The target is a DUF2258 domain-containing protein from Candidatus Woesearchaeota.

Target sequence: MILGINFYKISAESKRTSIQGNLKVNSNVQIKSVENAEISGNPKSSGGLKIQFTFKTTYTPDIGTIELDGELIAVEKKEVAENAIKEWKKSKALVKDILKEVMDSILARATVEAVVLSREVALPPPIPFPRVNEQQPVQKDQNDNYIG

Starting minibinder: GYLQMEVNIETEYDEDGDFIYAIFKYKYYDFDDDSLIREIYEYYDEDGDLEYTFYFDKDGNLIKKVKN

The two are predicted to dock like this:
Amino acid sequence: MILGINFYKISAESKRTSIQGNLKVNSNVQIKSVENAEISGNPKSSGGLKIQFTFKTTYTPDIGTIELDGELIAVEKKEVAENAIKEWKKSKALVKDILKEVMDSILARATVEAVVLSREVALPPPIPFPRVNEQQPVQKDQNDNYIG
Amino acid sequence: GYLQMEVNIETEYDEDGDFIYAIFKYKYYDFDDDSLIREIYEYYDEDGDLEYTFYFDKDGNLIKKVKN
């Protein structure tokens, strides 16, 4: 369960370069760390996670950049939280269910903030529409015979 | 199970500054050996609507295309 997302570093830069032709914008999300988080009033059967991340956007060629550094606080079953920390230290991987929820939450929050920052430096937004869709699990609708 | 995941997003605007499309690219890797397991692309059209979802196997072959 995700309790909140906060940004602690916000950067936006326009190189003031003329845009010629189509503008290509590339964004990336990276999980930087997974650590224990102490949460007041948390039950003994639960564990807190602090997950740091970066959302980076590059406007090509050399037009500008946006960078958001943030942290996400989550509460999981104690065993899940302990295993998440252990596995992150070992292999930079997360349990599948946590990874999906974490990434979807980061994308939803970061894309809204990136709209704000892009406007401040006169760049088009990296994602100019609300992102409310999460990656669908295997249960798709009845589009089973559709190929292309 | 445990996975590594990368998310890359490609967005393009035309010469007039109009939005053309965005693609959210999800790459999933095996946590034991960092080998690619699958890729999933979500294609958003010029109206910002999710139009297609593409599923690729570890070799980059399109195995499923879903129209939304």
């Amino acid at each position: 369960m995700i309790l909140g997302i906060n940004f602690y570093k916000i950067s936006a830069e326009s190189k003031r370069t003329s845009i010629q032709g189509n503008l290509k914008v590339n964004s990336n999300v990276q999980i930087k760390s997974v650590e224990n988080a102490e949460i007041s009033g948390n039950p003994k059967s639960s564990g807190g996670l602090k997950i740091q991340f970066t959302f980076k956007t590059t406007y090509t060629p050399d037009i500008g950049t946006i960078e958001l550094d943030g942290e996400l606080i989550a509460v999981e079953k104690k065993e899940v939280a302990e295993n998440a920390i252990k596995e992150w230290k070992k292999s930079k991987a997360l349990v599948k269910d946590i990874l999906k929820e974490v990434m979807d939450s980061i994308l939803a929050r970061a894309t809204v903030e990136a709209v704000v920052l892009s406007r401040e430096v006169a760049l088009p937004p990296p994602i100019p529409f609300p992102r409310v869709n999460e990656q669908q699990p295997v249960q798709k609708d009845q589009n089973d015979n559709y190929i292309g | 199970g445990y996975l590594q995941m990368e998310v890359n997003i490609e967005t393009e605007y035309d010469e007039d500054g109009d939005f053309i499309y965005a693609i959210f690219k999800y790459k999933y890797y095996d946590f034991d050996d960092d080998s690619l397991i699958r890729e999933i692309y979500e294609y958003y059209d010029e109206d910002g609507d999710l139009e297609y979802t593409f599923y690729f196997d570890k070799d980059g072959n399109l195995i499923k295309k879903v129209k939304n």

Every structure and binding effect described here is inferred by computation, not observed in an experiment.

Q: What does L3I+F19L do to the starting binder?

A: It is expected to reduce affinity sharply, so the starting design remains the template, the best design so far on which each variant is built. Binder L3 makes a backbone hydrogen bond with target L94 and rests against target K96. I3 adds contact with target L99 but loses that bond. Binder F19 lies against target P128 and F129, while L19 keeps only the proline. Either loss could matter.

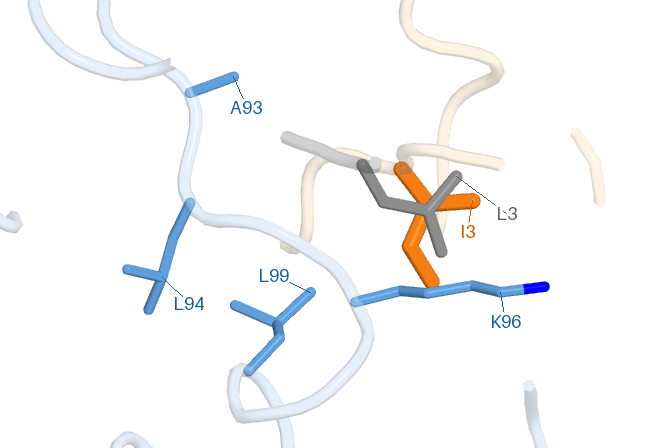
L3I beside target A93, L94, K96 and L99, with the old side chain gray, the new one orange and the target's residues blue. These views use one predicted model apiece and draw its polar contacts as dashes; only those that persist from model to model count as bonds in the text.

Q: How does F24M+K67R fare?

A: It is inferior by the score and is set aside. Binder F24 packs against target I127 and R131, whereas the flexible methionine touches target L107 instead. Binder F19 and A22 also lose target F129, suggesting that the ring helps organize this patch. Binder position 67 has no lasting contact as either lysine or arginine.

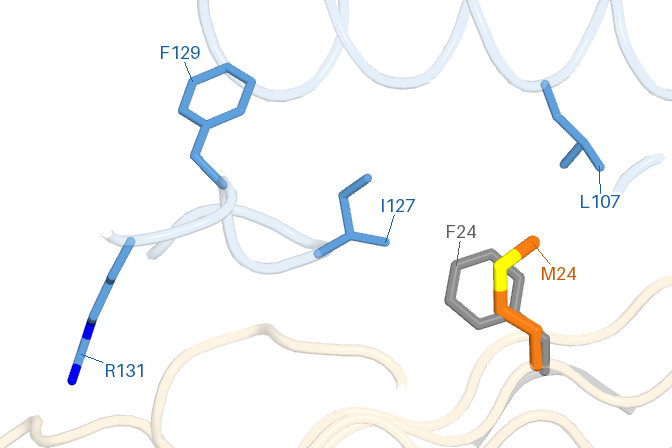
F24M with target L107, I127, F129 and R131.

Q: What about Y28T+V66D?

A: This pair is expected to reduce affinity. Neither binder position holds a steady contact before or after, yet the binder shifts, separating its G1 from target K96 and its Y2 from target E87. Both swaps fall in strands and may disturb the binder's own sheet, but the contacts do not reveal the cause.

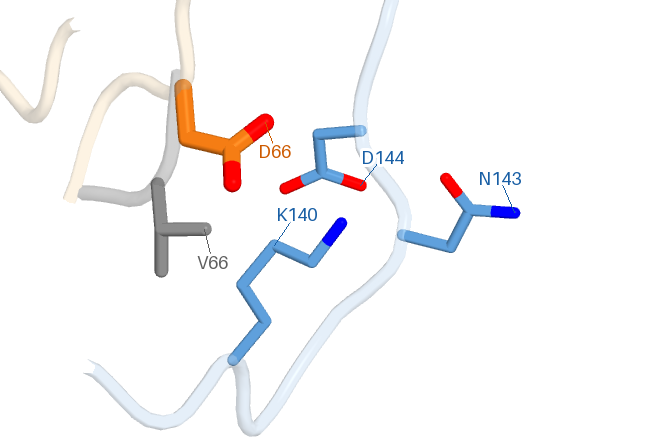
V66D with target K140, N143 and D144.

Q: Next comes Y13H+E42N. What happens?

A: The variant is far inferior by the score, and no reliable bound arrangement emerges. In the template, binder Y13 pairs its backbone with target L23, packs among target L23, V25, P124 and P128, and hydrogen-bonds to the backbone of target P125. Binder E42 forms a salt bridge with target R131. Histidine is smaller and more polar than tyrosine, and asparagine is uncharged, so both sites may suffer.

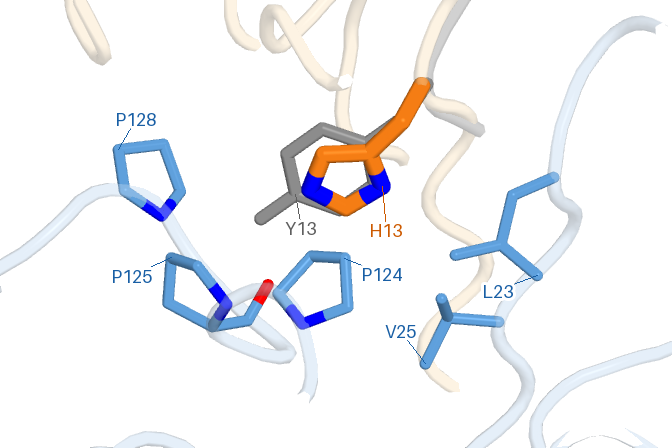
Y13H with target L23, V25, P124, P125 and P128.

Q: How does G1S+Q4K compare?

A: It is expected to enhance affinity and becomes the template. Binder S1 keeps the glycine's backbone bond with target K96. Binder K4 preserves the glutamine's bond to the backbone of target S91 and its contact with target A93, and adds packing against target K92, plausibly through its long hydrocarbon stem. Farther away, binder E12 gains a salt bridge with target K24, and binder Y44 a hydrogen bond to target R131. The credit cannot be divided between the swaps.

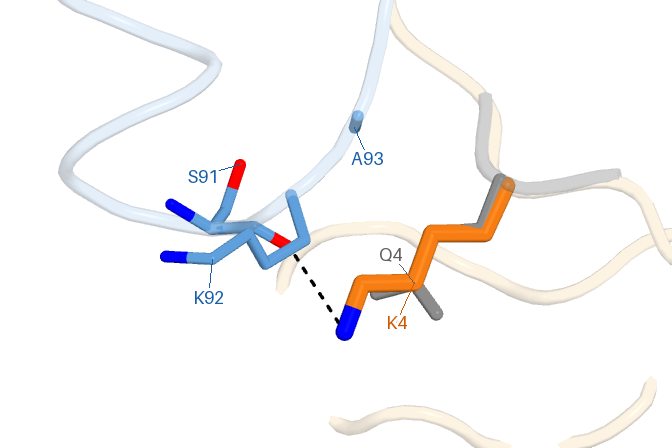
Q4K with target S91, K92 and A93.

Q: With S1 and K4 in place, what does F24L+Y28F do?

A: Expected affinity falls steeply, and the template stands. Binder F24 here contacts target I127, F129 and R131, but leucine reaches only the arginine. Binder Y28 hydrogen-bonds to the backbone of target P137 and V138 in this model, while F28, lacking the hydroxyl, has no steady partner. Losing a broad ring at one site and a polar tip at the other could each contribute.

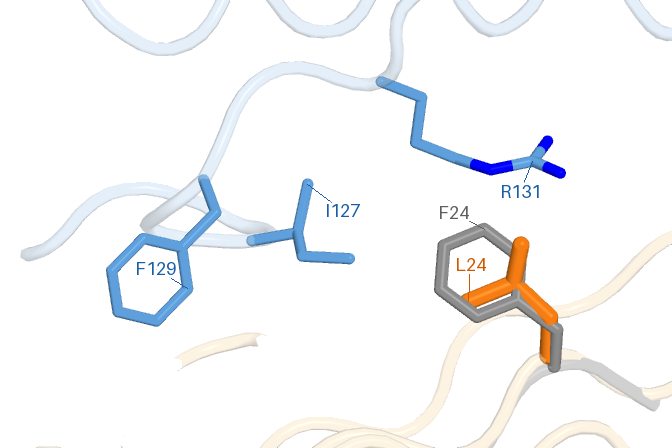
F24L with target I127, F129 and R131.

Q: Where does Y13R+K64A land?

A: It is inferior to the template by the score. Binder R13 retains the tyrosine's hydrogen bonds and its packing on target L23 and P124, but lets go of target V25. A slender, charged side chain probably fills this nonpolar site less well than a ring. K64A also removes a contact with target Y146, and binder E12 loses its salt bridge to target K24.

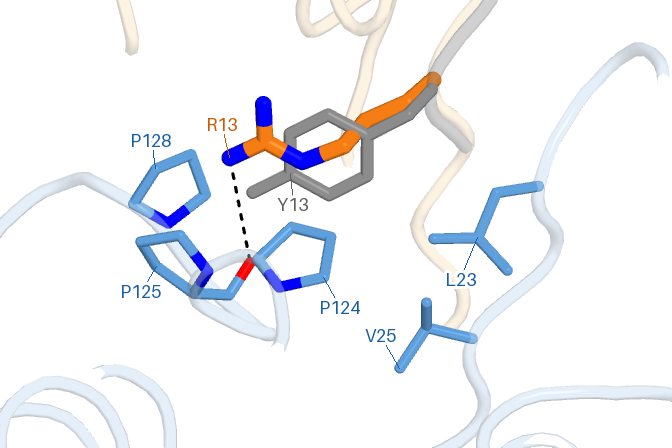
Y13R with target L23, V25, P124, P125 and P128.

Q: What is the result of L3I+F19I?

A: A large reduction in affinity is expected. Binder I3 only grazes target A93 and L94, without the backbone bond to L94, and its neighbors S1 and Y2 lose contacts too. Binder I19 touches target P128 but not F129, just as leucine did. A new hydrogen bond from binder Y2 to target E87 apparently cannot compensate.

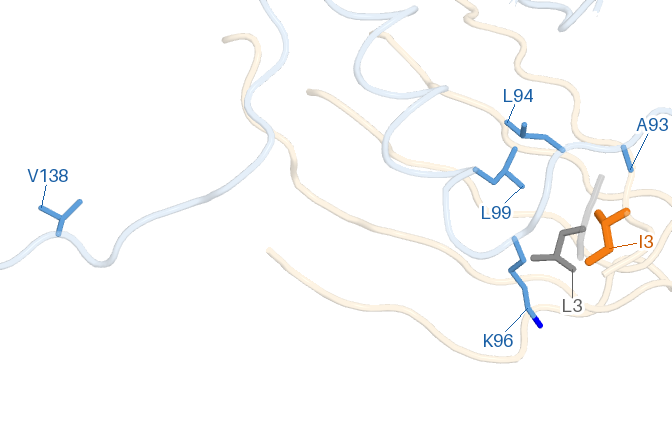
L3I with target A93, L94, K96, L99 and V138.

Q: How about A22L+R38K?

A: By the score it is far inferior, and the complex can no longer be modelled with confidence. Binder A22 sits against target F129, where leucine may be too bulky to fit. Binder R38 has no steady target contact and lysine keeps its charge, so crowding at position 22 is the likelier explanation, though it is not tested alone.

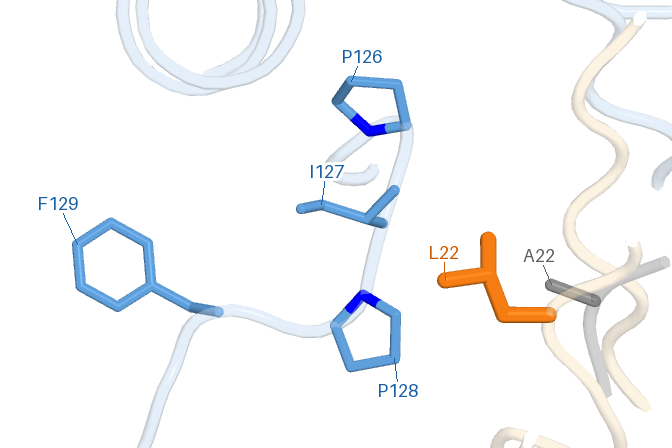
A22L with target P126, I127, P128 and F129.

Q: What does L3V+R38Y bring?

A: This variant is superior by the score, and both swaps join the template. Binder V3 keeps the backbone bond with target L94 and the packing on target K96. Binder Y38 hydrogen-bonds to that same lysine, plausibly a better partner for a neutral hydroxyl than for a positive arginine. Binder Y28 now also leans on target K96, and binder M5 reaches target K100, although binder V7 and N8 lose their bonds to target N28.

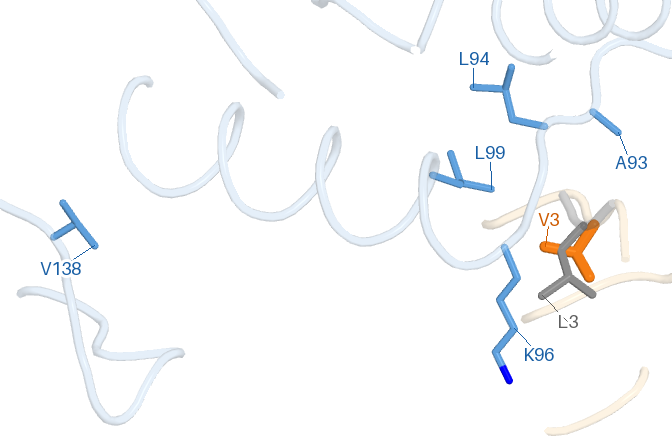
L3V with target A93, L94, K96, L99 and V138.

Q: With V3 and Y38 carried forward, how does F19V+F24Y perform?

A: It is expected to reduce affinity greatly. Binder V19 misses target F129, like the other aliphatic residues tried there. Binder F24 contacts target L107, I127 and R131 in this template, but Y24 merely brushes I127, perhaps because the added hydroxyl fits poorly among nonpolar neighbors. The binder's S1 and Y2 lose contacts as well.

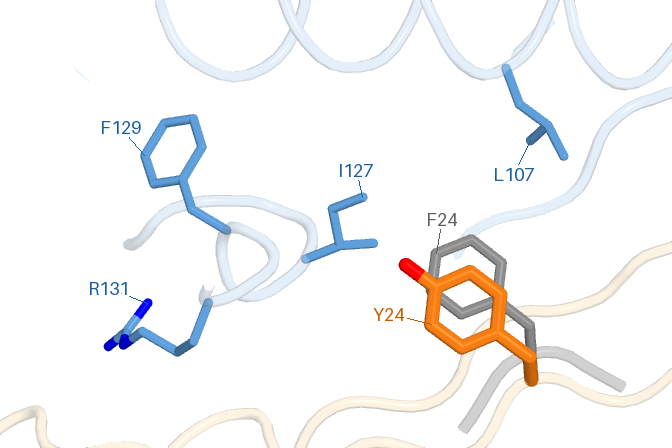
F24Y with target L107, I127, F129 and R131.

Q: What follows from T11L+Y28F?

A: The pair is much inferior by the score and yields no trustworthy binding position. Binder T11 pairs its backbone with target V25, and both packs on target P126 and hydrogen-bonds to its backbone. Leucine is larger, has no hydroxyl and is less suited to a strand. Binder Y28, which rests on target K96, also loses its hydroxyl, so the cause is uncertain.

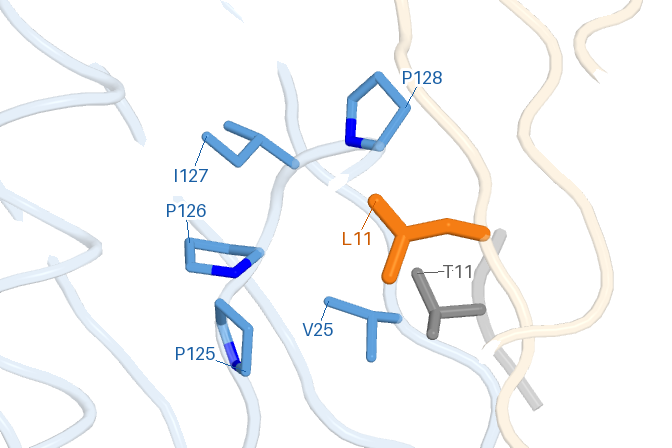
T11L with target V25, P125, P126, I127 and P128.

Q: And I20L+F31P?

A: The score is essentially unchanged, so the template is kept. Binder position 20 hardly meets target N22 with either side chain. In a binder loop, proline at 31 trades the phenylalanine's contact with target E87 for one with target A93. Both positions seem peripheral enough to accept these swaps.

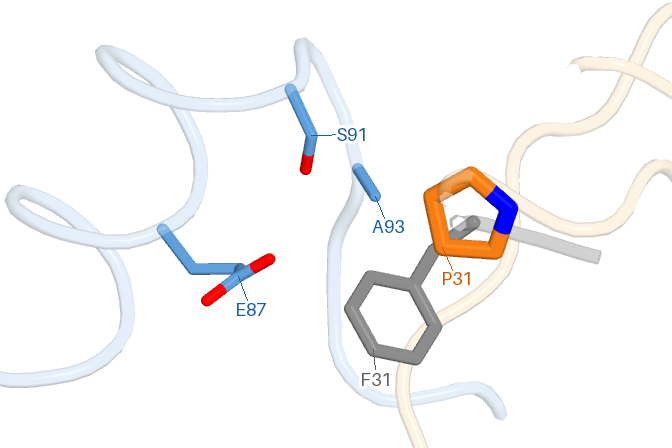
F31P with target E87, S91 and A93.

Q: What is the effect of V3I+Y13A?

A: Affinity is expected to drop substantially. Binder A13 keeps the backbone pairing with target L23 but gives up all the ring's packing and the bond to target P125, presumably leaving that site unfilled. Binder I3 again lacks the bond to target L94 and only skims target A93. Valine also branches near the backbone, so branching alone would not explain isoleucine's behavior.

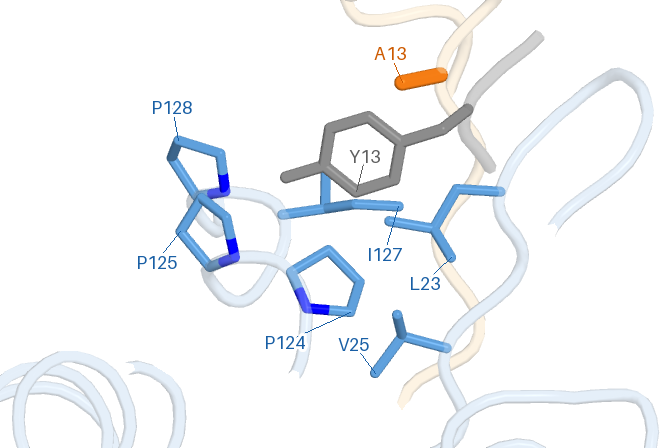
Y13A with target L23, V25, P124, P125, I127 and P128.

Q: How does the binder respond to Y13F+Y38F?

A: The result is inferior by the score. Each swap removes only a hydroxyl. Binder F13 keeps all the ring's packing but loses the hydrogen bond to the backbone of target P125, while binder F38 loses the bond to target K96 and has no steady contact left. This suggests that at least one of the hydroxyls is useful.

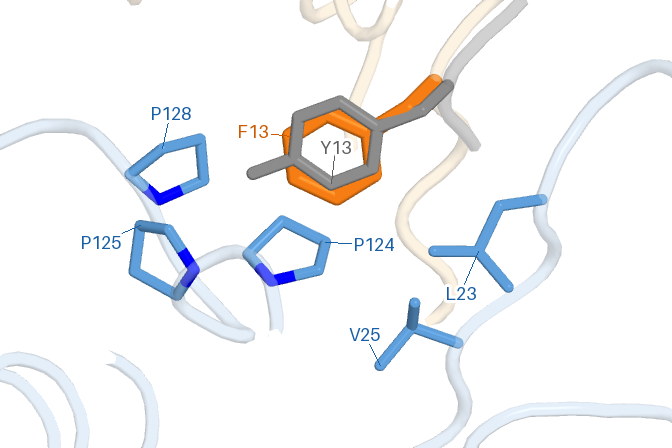
Y13F with target L23, V25, P124, P125 and P128.

Q: What comes of V3I+Y26K?

A: Here the expected reduction in affinity is large. Binder Y26 hydrogen-bonds to target R131, whereas K26 puts a positive charge beside that arginine, where repulsion is likely. Binder I3 packs on target K96 and L99 but once more lacks the bond to target L94, and binder Y2 and K4 lose contacts along the same stretch.

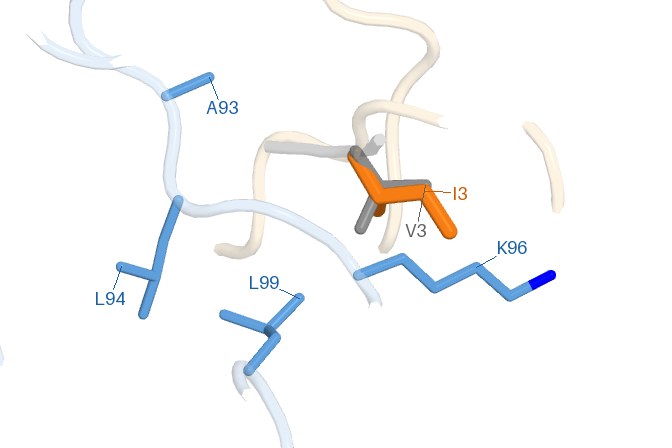
V3I with target A93, L94, K96 and L99.

Q: Where does V7L+E42Q leave things?

A: It is about level by the score and is not adopted. Binder V7 touches only target M103. L7 adds packing on target V29 and L107, plus backbone-mediated bonds with target N28 and V29. Binder Q42 replaces the salt bridge to target R131 with a hydrogen bond and touches target P137. Meanwhile, binder M5 and Y28 lose target K100 and K96, respectively, so gains and losses may cancel.

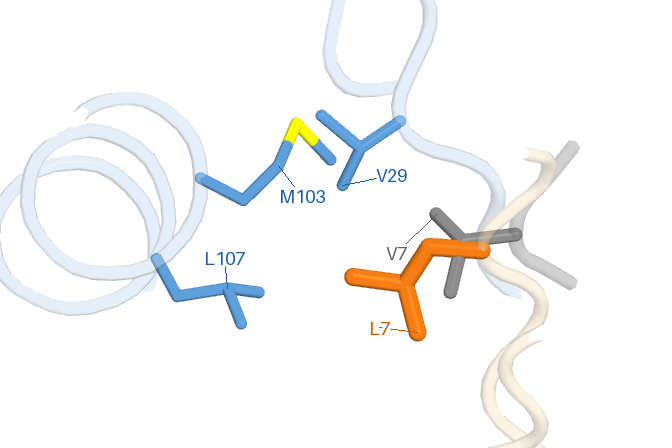
V7L with target V29, M103 and L107.

The best design overall carries G1S+L3V+Q4K+R38Y. It is far superior to the start by the score, and its interface is predicted with confidence.

Final minibinder: SYVKMEVNIETEYDEDGDFIYAIFKYKYYDFDDDSLIYEIYEYYDEDGDLEYTFYFDKDGNLIKKVKN

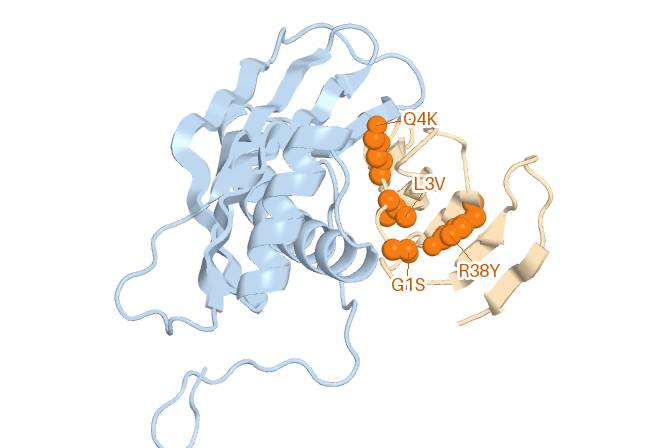
The whole final complex, with the target pale blue, the binder pale orange and the side chains that differ from the start shown as orange spheres.

So what does this target want? The predictions favor a binder strand whose I9, T11 and Y13 pair with the backbone of target S27, V25 and L23. Tyrosine suits binder position 13, with a ring for the nonpolar site and a hydroxyl able to reach target P125. Threonine at 11 appears to suit target P126.

Around target I127, P128, F129 and R131, the models favor phenylalanine at binder positions 19 and 24 and a small alanine at 22. Target R131 is best met by hydrogen-bonding or acidic side chains, such as binder Y26, Y44 and E42, though glutamine at 42 appears tolerable alongside L7.

At the other end, the predictions favor binder S1 and V3 bonding to the backbone of target K96 and L94, K4 lying along target K92, and Y38 engaging target K96. Binder M5 and V7 supply nonpolar contact with the target helix around M103.

Because the swaps come in pairs, the warnings are inferences too. The predictions argue against isoleucine at binder position 3, aliphatic residues at 19, added bulk at 11 or 22, replacing Y13, F24 or Y28, and placing a positive charge beside target R131.